# Mutations in a minibinder against a phosphoribosyl transferase domain

The target was a bacterial phosphoribosyl transferase domain-containing protein.

Target sequence: MLKIALLDYVPQRYMRKANFETQETDRFLLGFKAGQRFATHWATKLVSKALSQMDLTNTIIVCIPASCKRTNDRRYKRFSADVCAKCGAINGFEHIQVVGKREKVHISRKHGKQTESNVQIDSDYFQGKRVLLIDDICTTCQTANAFIEQMQAAGADVRMTLFLAKTKNYRRTKQYYN

Starting binder: MKLNIKLDKELFKDAVEIYEEYKEIYEEELENGDDEEINEETLEEKQSMEKFFKLQKIKYKRSQ

All structures and outcomes were computed predictions, with nothing measured in a laboratory.

## Glu29→Leu/Phe52→Leu

In the starting binder, the first parent, Glu29 formed a salt bridge with target Arg37, and Phe52 lay against target Glu24, Phe28, Phe38 and Trp42. Glu29→Leu/Phe52→Leu was predicted to leave the binder far less able to bind. No reliable complex emerged, perhaps because leucine filled the aromatic site poorly, although neither mutation was tested alone.

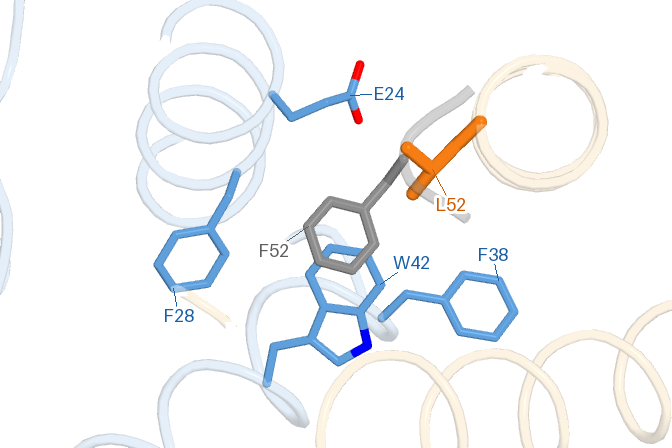
Phe52→Leu is shown with the old side chain gray, the new one orange, and target Glu24, Phe28, Phe38 and Trp42 blue. These views use one predicted model apiece and draw its polar contacts as dashes; the text follows the consensus of the predictions, so the two can differ.

## Tyr22→Ser/Glu45→Phe

Binder Tyr22 contacted target Arg37, Phe38 and His41, while binder Glu45 touched target Gln36 and paired with Arg37. Variant Tyr22→Ser/Glu45→Phe was modelled as a severely compromised binder. Its placement was uncertain, but serine probably could not cover the surface that the tyrosine ring had.

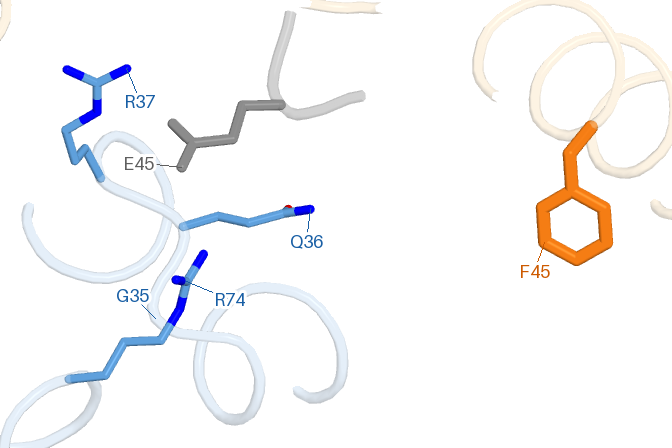
Glu45→Phe is laid onto the parent's pose beside target Gln36, Arg37 and Arg74.

## Asp8→Gly/Glu44→Ile

Asp8, in the binder's opening loop, paired with target Lys49, and binder Glu44 grazed target Gln36. Asp8→Gly/Glu44→Ile appeared to leave predicted affinity much lower. No dependable binding mode remained; glycine may have loosened the loop besides removing its charge pair.

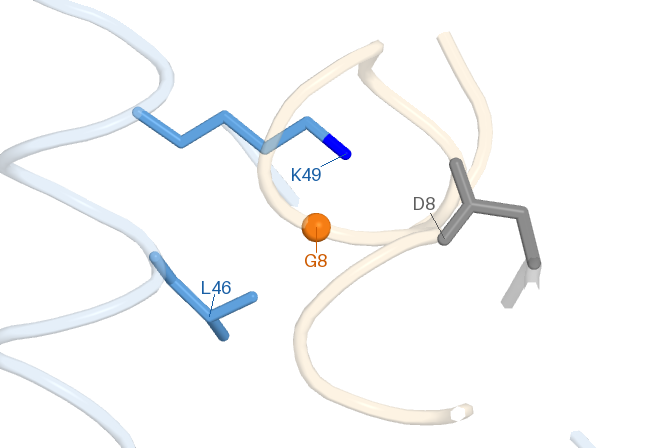
Asp8→Gly is superimposed on the parent's pose near target Leu46 and Lys49.

## Glu29→Tyr/Glu44→Gln

This variant replaced binder Glu29, a partner of target Arg37, and binder Glu44, at the edge of target Gln36. As far as predicted binding went, Glu29→Tyr/Glu44→Gln was strongly detrimental. There were no trustworthy new contacts to explain so large a loss.

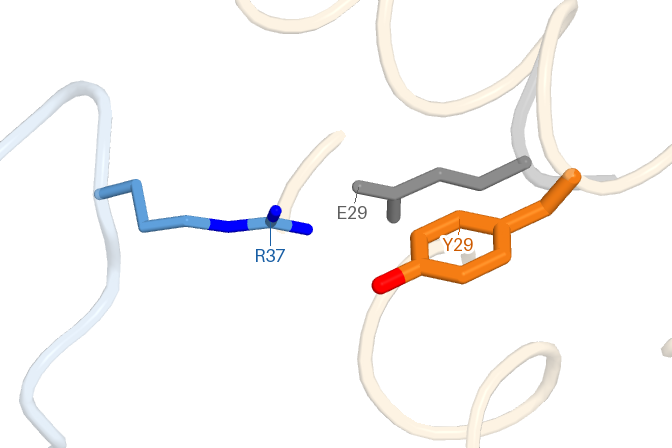
Glu29→Tyr is placed on the parent's pose beside target Arg37.

## Glu45→Gln/Leu55→Pro

On the binder's second helix, Glu45 met target Gln36 and Arg37, and Leu55 rested on target Phe20 and Glu24. For computed binding, Glu45→Gln/Leu55→Pro was very harmful. The complex could not be modelled reliably. Proline, which lacks the amide hydrogen that helices depend on, was the likelier cause.

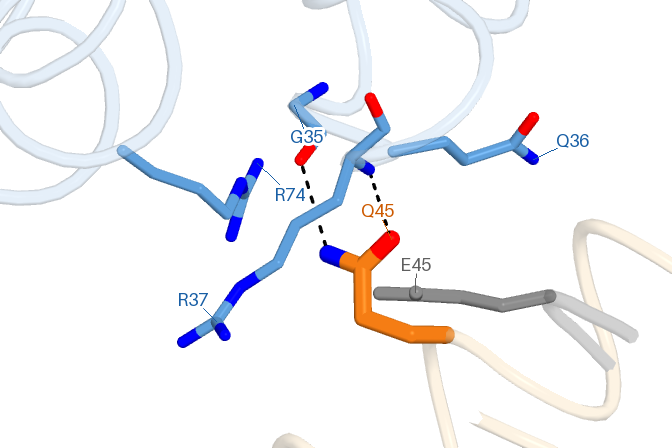
Glu45→Gln appears with target Gln36, Arg37 and Arg74.

## Leu11→Arg/Ser48→Glu

Binder Leu11 sat against target Trp42 and Lys49, while binder Ser48 hydrogen-bonded to target Gln36 and touched Phe38. Leu11→Arg/Ser48→Glu was expected to leave the binder much less able to bind. No convincing arrangement was found. Arginine may have been repelled by target Lys49, or glutamate may have been too long for serine's place.

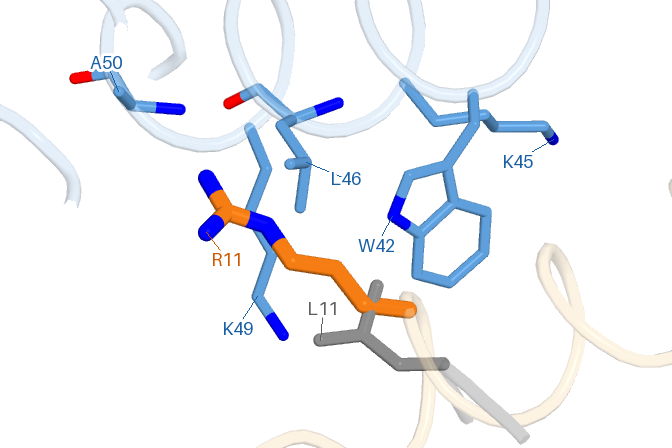
Leu11→Arg is overlaid on the parent's pose among target Trp42, Lys45, Leu46 and Lys49.

## Leu11→Ile/Tyr22→Val

On the binder's first helix, Leu11 touched target Trp42 and Lys49, and Tyr22 touched target Arg37, Phe38 and His41. In the prediction, variant Leu11→Ile/Tyr22→Val behaved as a badly compromised binder. Its position on the target was unresolved. Both replacements branch at the β-carbon, which helices tend to disfavor, and losing the ring may have added to the cost.

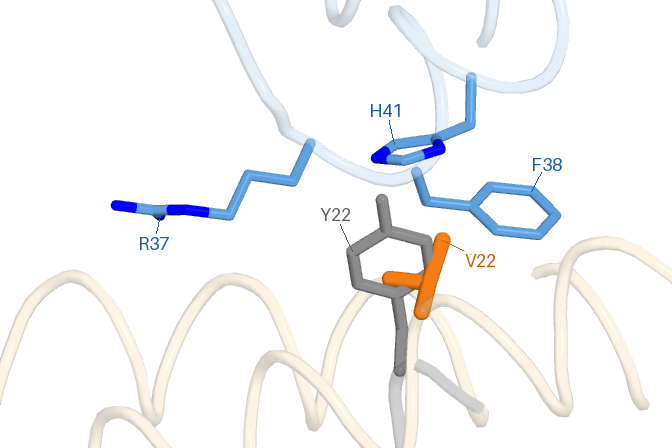
Tyr22→Val is drawn with target Arg37, Phe38 and His41.

## Lys13→Gln/Ser48→Asp

Binder Lys13 had no persistent target contact, whereas Ser48 engaged target Gln36 and Phe38. Lys13→Gln/Ser48→Asp seemed to leave predicted affinity far higher, and this variant became the parent.

Asp48 kept both contacts and added a salt bridge to target Arg27, while Gln13 stayed out of the interface. Binder Met1 gained a backbone hydrogen bond to target Lys3, binder Ile5 shifted from target Leu6 to Lys49, and binder Lys59 lost its bridge to target Glu21. A short acid beside the arginine plausibly explained the gain, although it was not isolated.

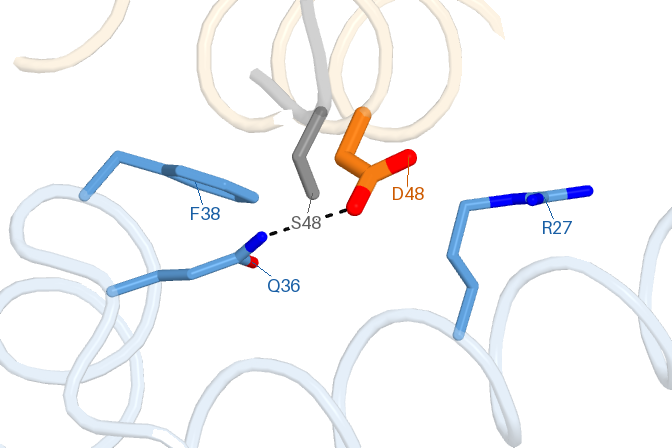
Ser48→Asp is shown with target Arg27, Gln36 and Phe38.

## Leu11→Trp/Glu21→Thr

Binder Leu11 still met target Trp42 and Lys49, and binder Glu21 brushed target His41. As far as modelled binding went, Leu11→Trp/Glu21→Thr was detrimental, and the parent was kept.

Trp11 touched target Lys45, Leu46 and Lys49 but not Trp42, and Thr21 made no lasting contact. Despite some new packing elsewhere, binder Ile18 lost touch with target Phe38. The bulky indole may have shifted the first helix on the aromatic patch.

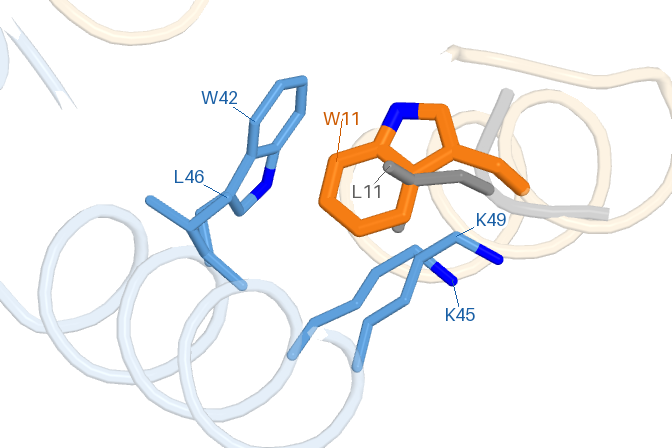
Leu11→Trp appears among target Trp42, Lys45, Leu46 and Lys49.

## Ile18→Arg/Glu21→Ile

Binder Ile18 nestled against target Phe38, His41 and Trp42, while binder Glu21 only skimmed that histidine. For predicted binding, Ile18→Arg/Glu21→Ile was severely harmful. No credible complex resulted, probably because a long, charged side chain suited this aromatic surface poorly.

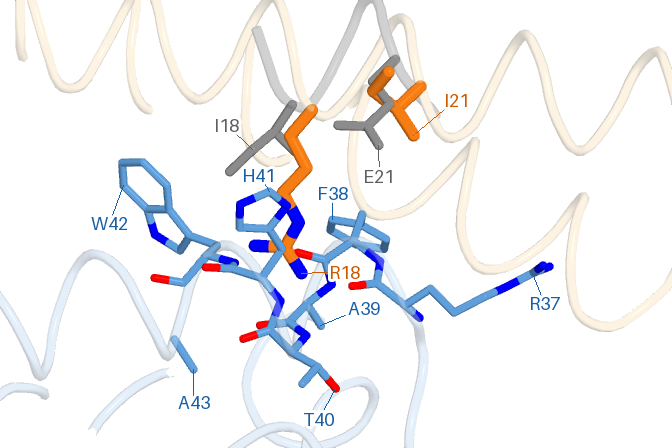
Ile18→Arg/Glu21→Ile is laid onto the parent's pose near target Phe38, His41 and Trp42.

## Met1→Gln/Phe52→Trp

Binder Met1 made backbone hydrogen bonds with target Lys3 and Ala5 and touched Ile4. In this parent, Phe52 contacted target Phe38 and Trp42. Met1→Gln/Phe52→Trp was predicted to leave the binder better able to bind, and both mutations were carried forward.

Trp52 reached target Phe28 as well as the other two rings, while Gln1 kept the backbone bonds without the packing. Binder Ile5 regained target Leu6, and binder Gln56 met target Trp42. Fuller coverage of the aromatic patch was a likely reason, though Gln1 may have contributed.

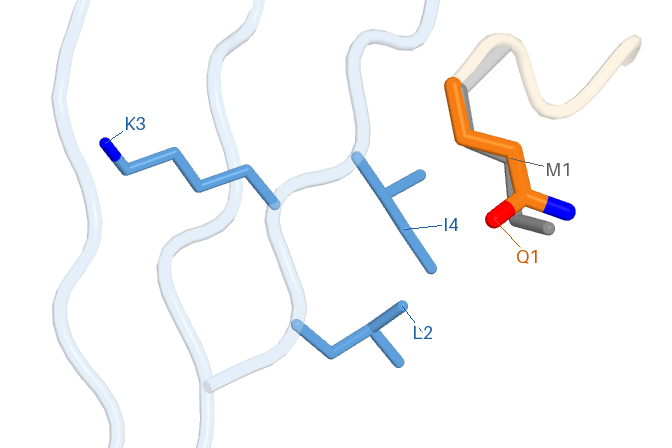
Met1→Gln is drawn beside target Leu2, Lys3 and Ile4.

## Lys6→Ser/Met49→Gln

Binder Lys6 made glancing contact with target Lys49, and binder Met49 leaned on target Phe38. Variant Lys6→Ser/Met49→Gln was computed to be a greatly compromised binder. It could not be placed with confidence; a polar amide was presumably a poor substitute for methionine against the phenyl ring.

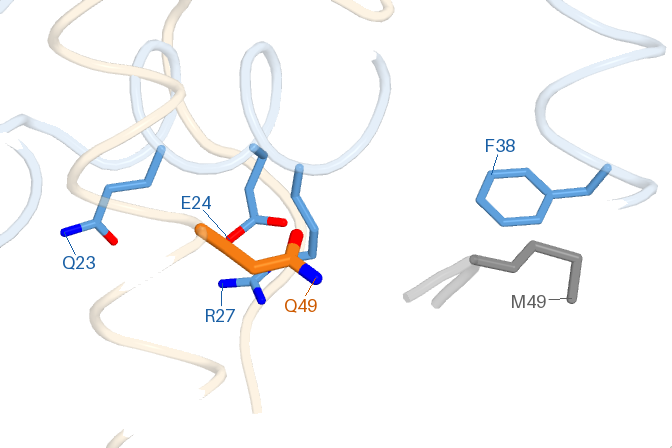
Met49→Gln is superimposed on the parent's pose near target Glu24, Arg27 and Phe38.

## Ala15→Ser/Glu45→Val

Binder Ala15 touched target Trp42. Binder Glu45 lay against target Gln36 and Phe38 and held Arg37 through a salt bridge and a hydrogen bond to its backbone. Ala15→Ser/Glu45→Val seemed to leave predicted affinity about where it was, and the parent stayed.

Both new residues preserved the packing, but the bonds to target Arg37 disappeared. Binder Tyr26 lost its contacts with target Arg37 and Phe38, and binder Asp48 its packing against Phe38. The charge at binder position 45 therefore looked dispensable, suggesting other causes for the earlier losses involving it.

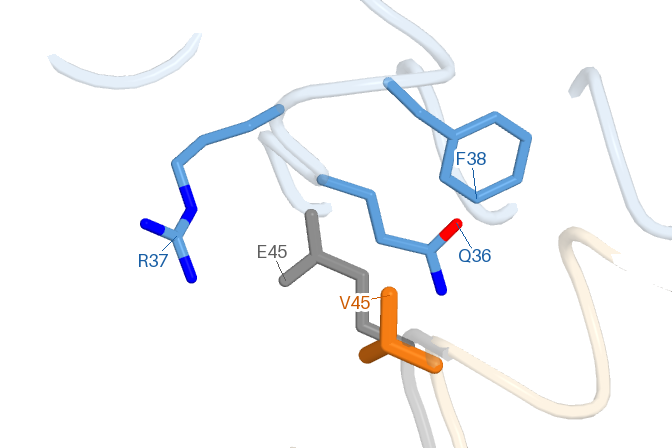
Glu45→Val is shown with target Gln36, Arg37 and Phe38.

## Gln1→Glu/Glu29→Gln

Binder Gln1 bonded through its backbone to target Lys3 and Ala5, and binder Glu29 paired with target Arg37. As far as predicted binding went, Gln1→Glu/Glu29→Gln was essentially neutral, and it was not adopted. Glu1 retained the backbone bonds, and Gln29 hydrogen-bonded to the arginine, for which an uncharged polar partner apparently sufficed.

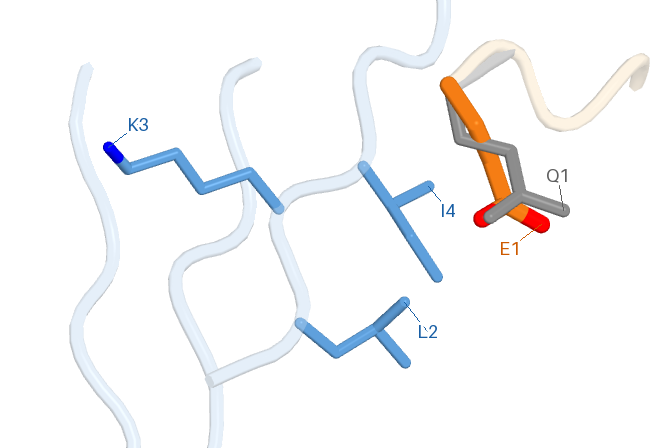
Gln1→Glu appears beside target Leu2, Lys3 and Ile4.

## Glu21→Ala/Glu41→Ala

Binder Glu21 lightly touched target His41, and binder Glu41 formed a salt bridge with target Arg74. For modelled binding, Glu21→Ala/Glu41→Ala was of little consequence, and the parent was retained. Neither alanine kept a regular contact. These interactions probably counted for little, as is common where water competes for charged groups.

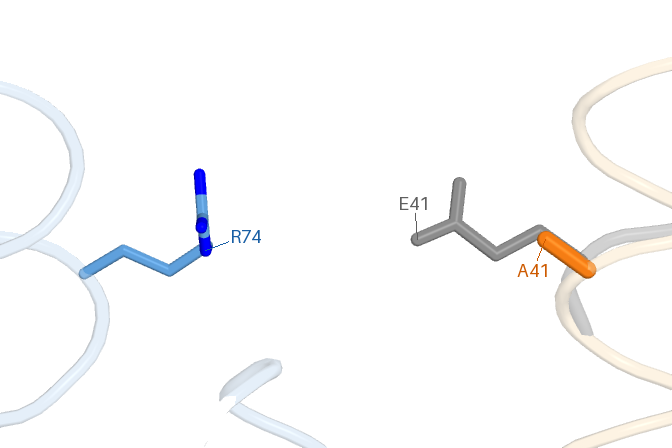
Glu41→Ala is drawn with target Arg74.

## What the target wants from a binder

The best design carried Met1→Gln/Lys13→Gln/Ser48→Asp/Phe52→Trp and was predicted to bind far better than the starting binder.

Final sequence: QKLNIKLDKELFQDAVEIYEEYKEIYEEELENGDDEEINEETLEEKQDMEKWFKLQKIKYKRSQ

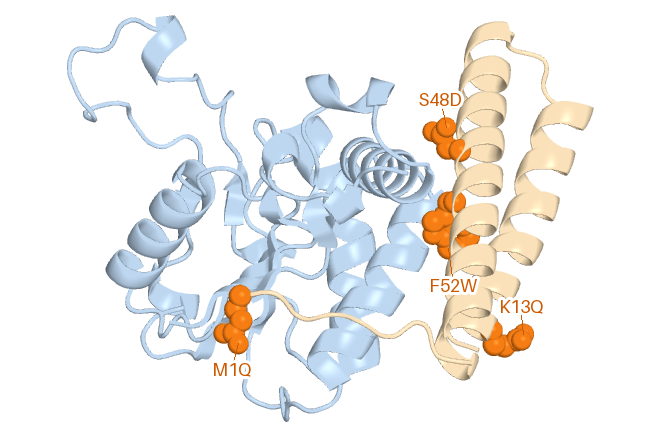
The final complex is shown with the target pale blue, the binder pale orange and the mutated side chains as orange spheres.

The predictions favored nonpolar and aromatic cover over target Phe28, Phe38, His41 and Trp42. On the binder, that meant aliphatic residues at 11 and 18, tyrosine at 22, methionine at 49 and a large ring at 52. They also favored aspartate at binder position 48, near target Arg27 and Gln36, although the final model retained its packing and hydrogen bond without the salt bridge. At the ends of the interface, binder residues 1 and 3 paired with the target's backbone, binder Asp8 met target Lys49, and binder Leu55 covered target Phe20.

The binder's charges at 21, 29, 41 and 45 appeared negotiable. The changes to avoid were charged or polar residues in place of the nonpolar contacts, a small side chain at 22, excess bulk at 11, glycine at 8 and proline in the second helix. Because every variant paired two mutations, each of these single-position preferences remained an inference.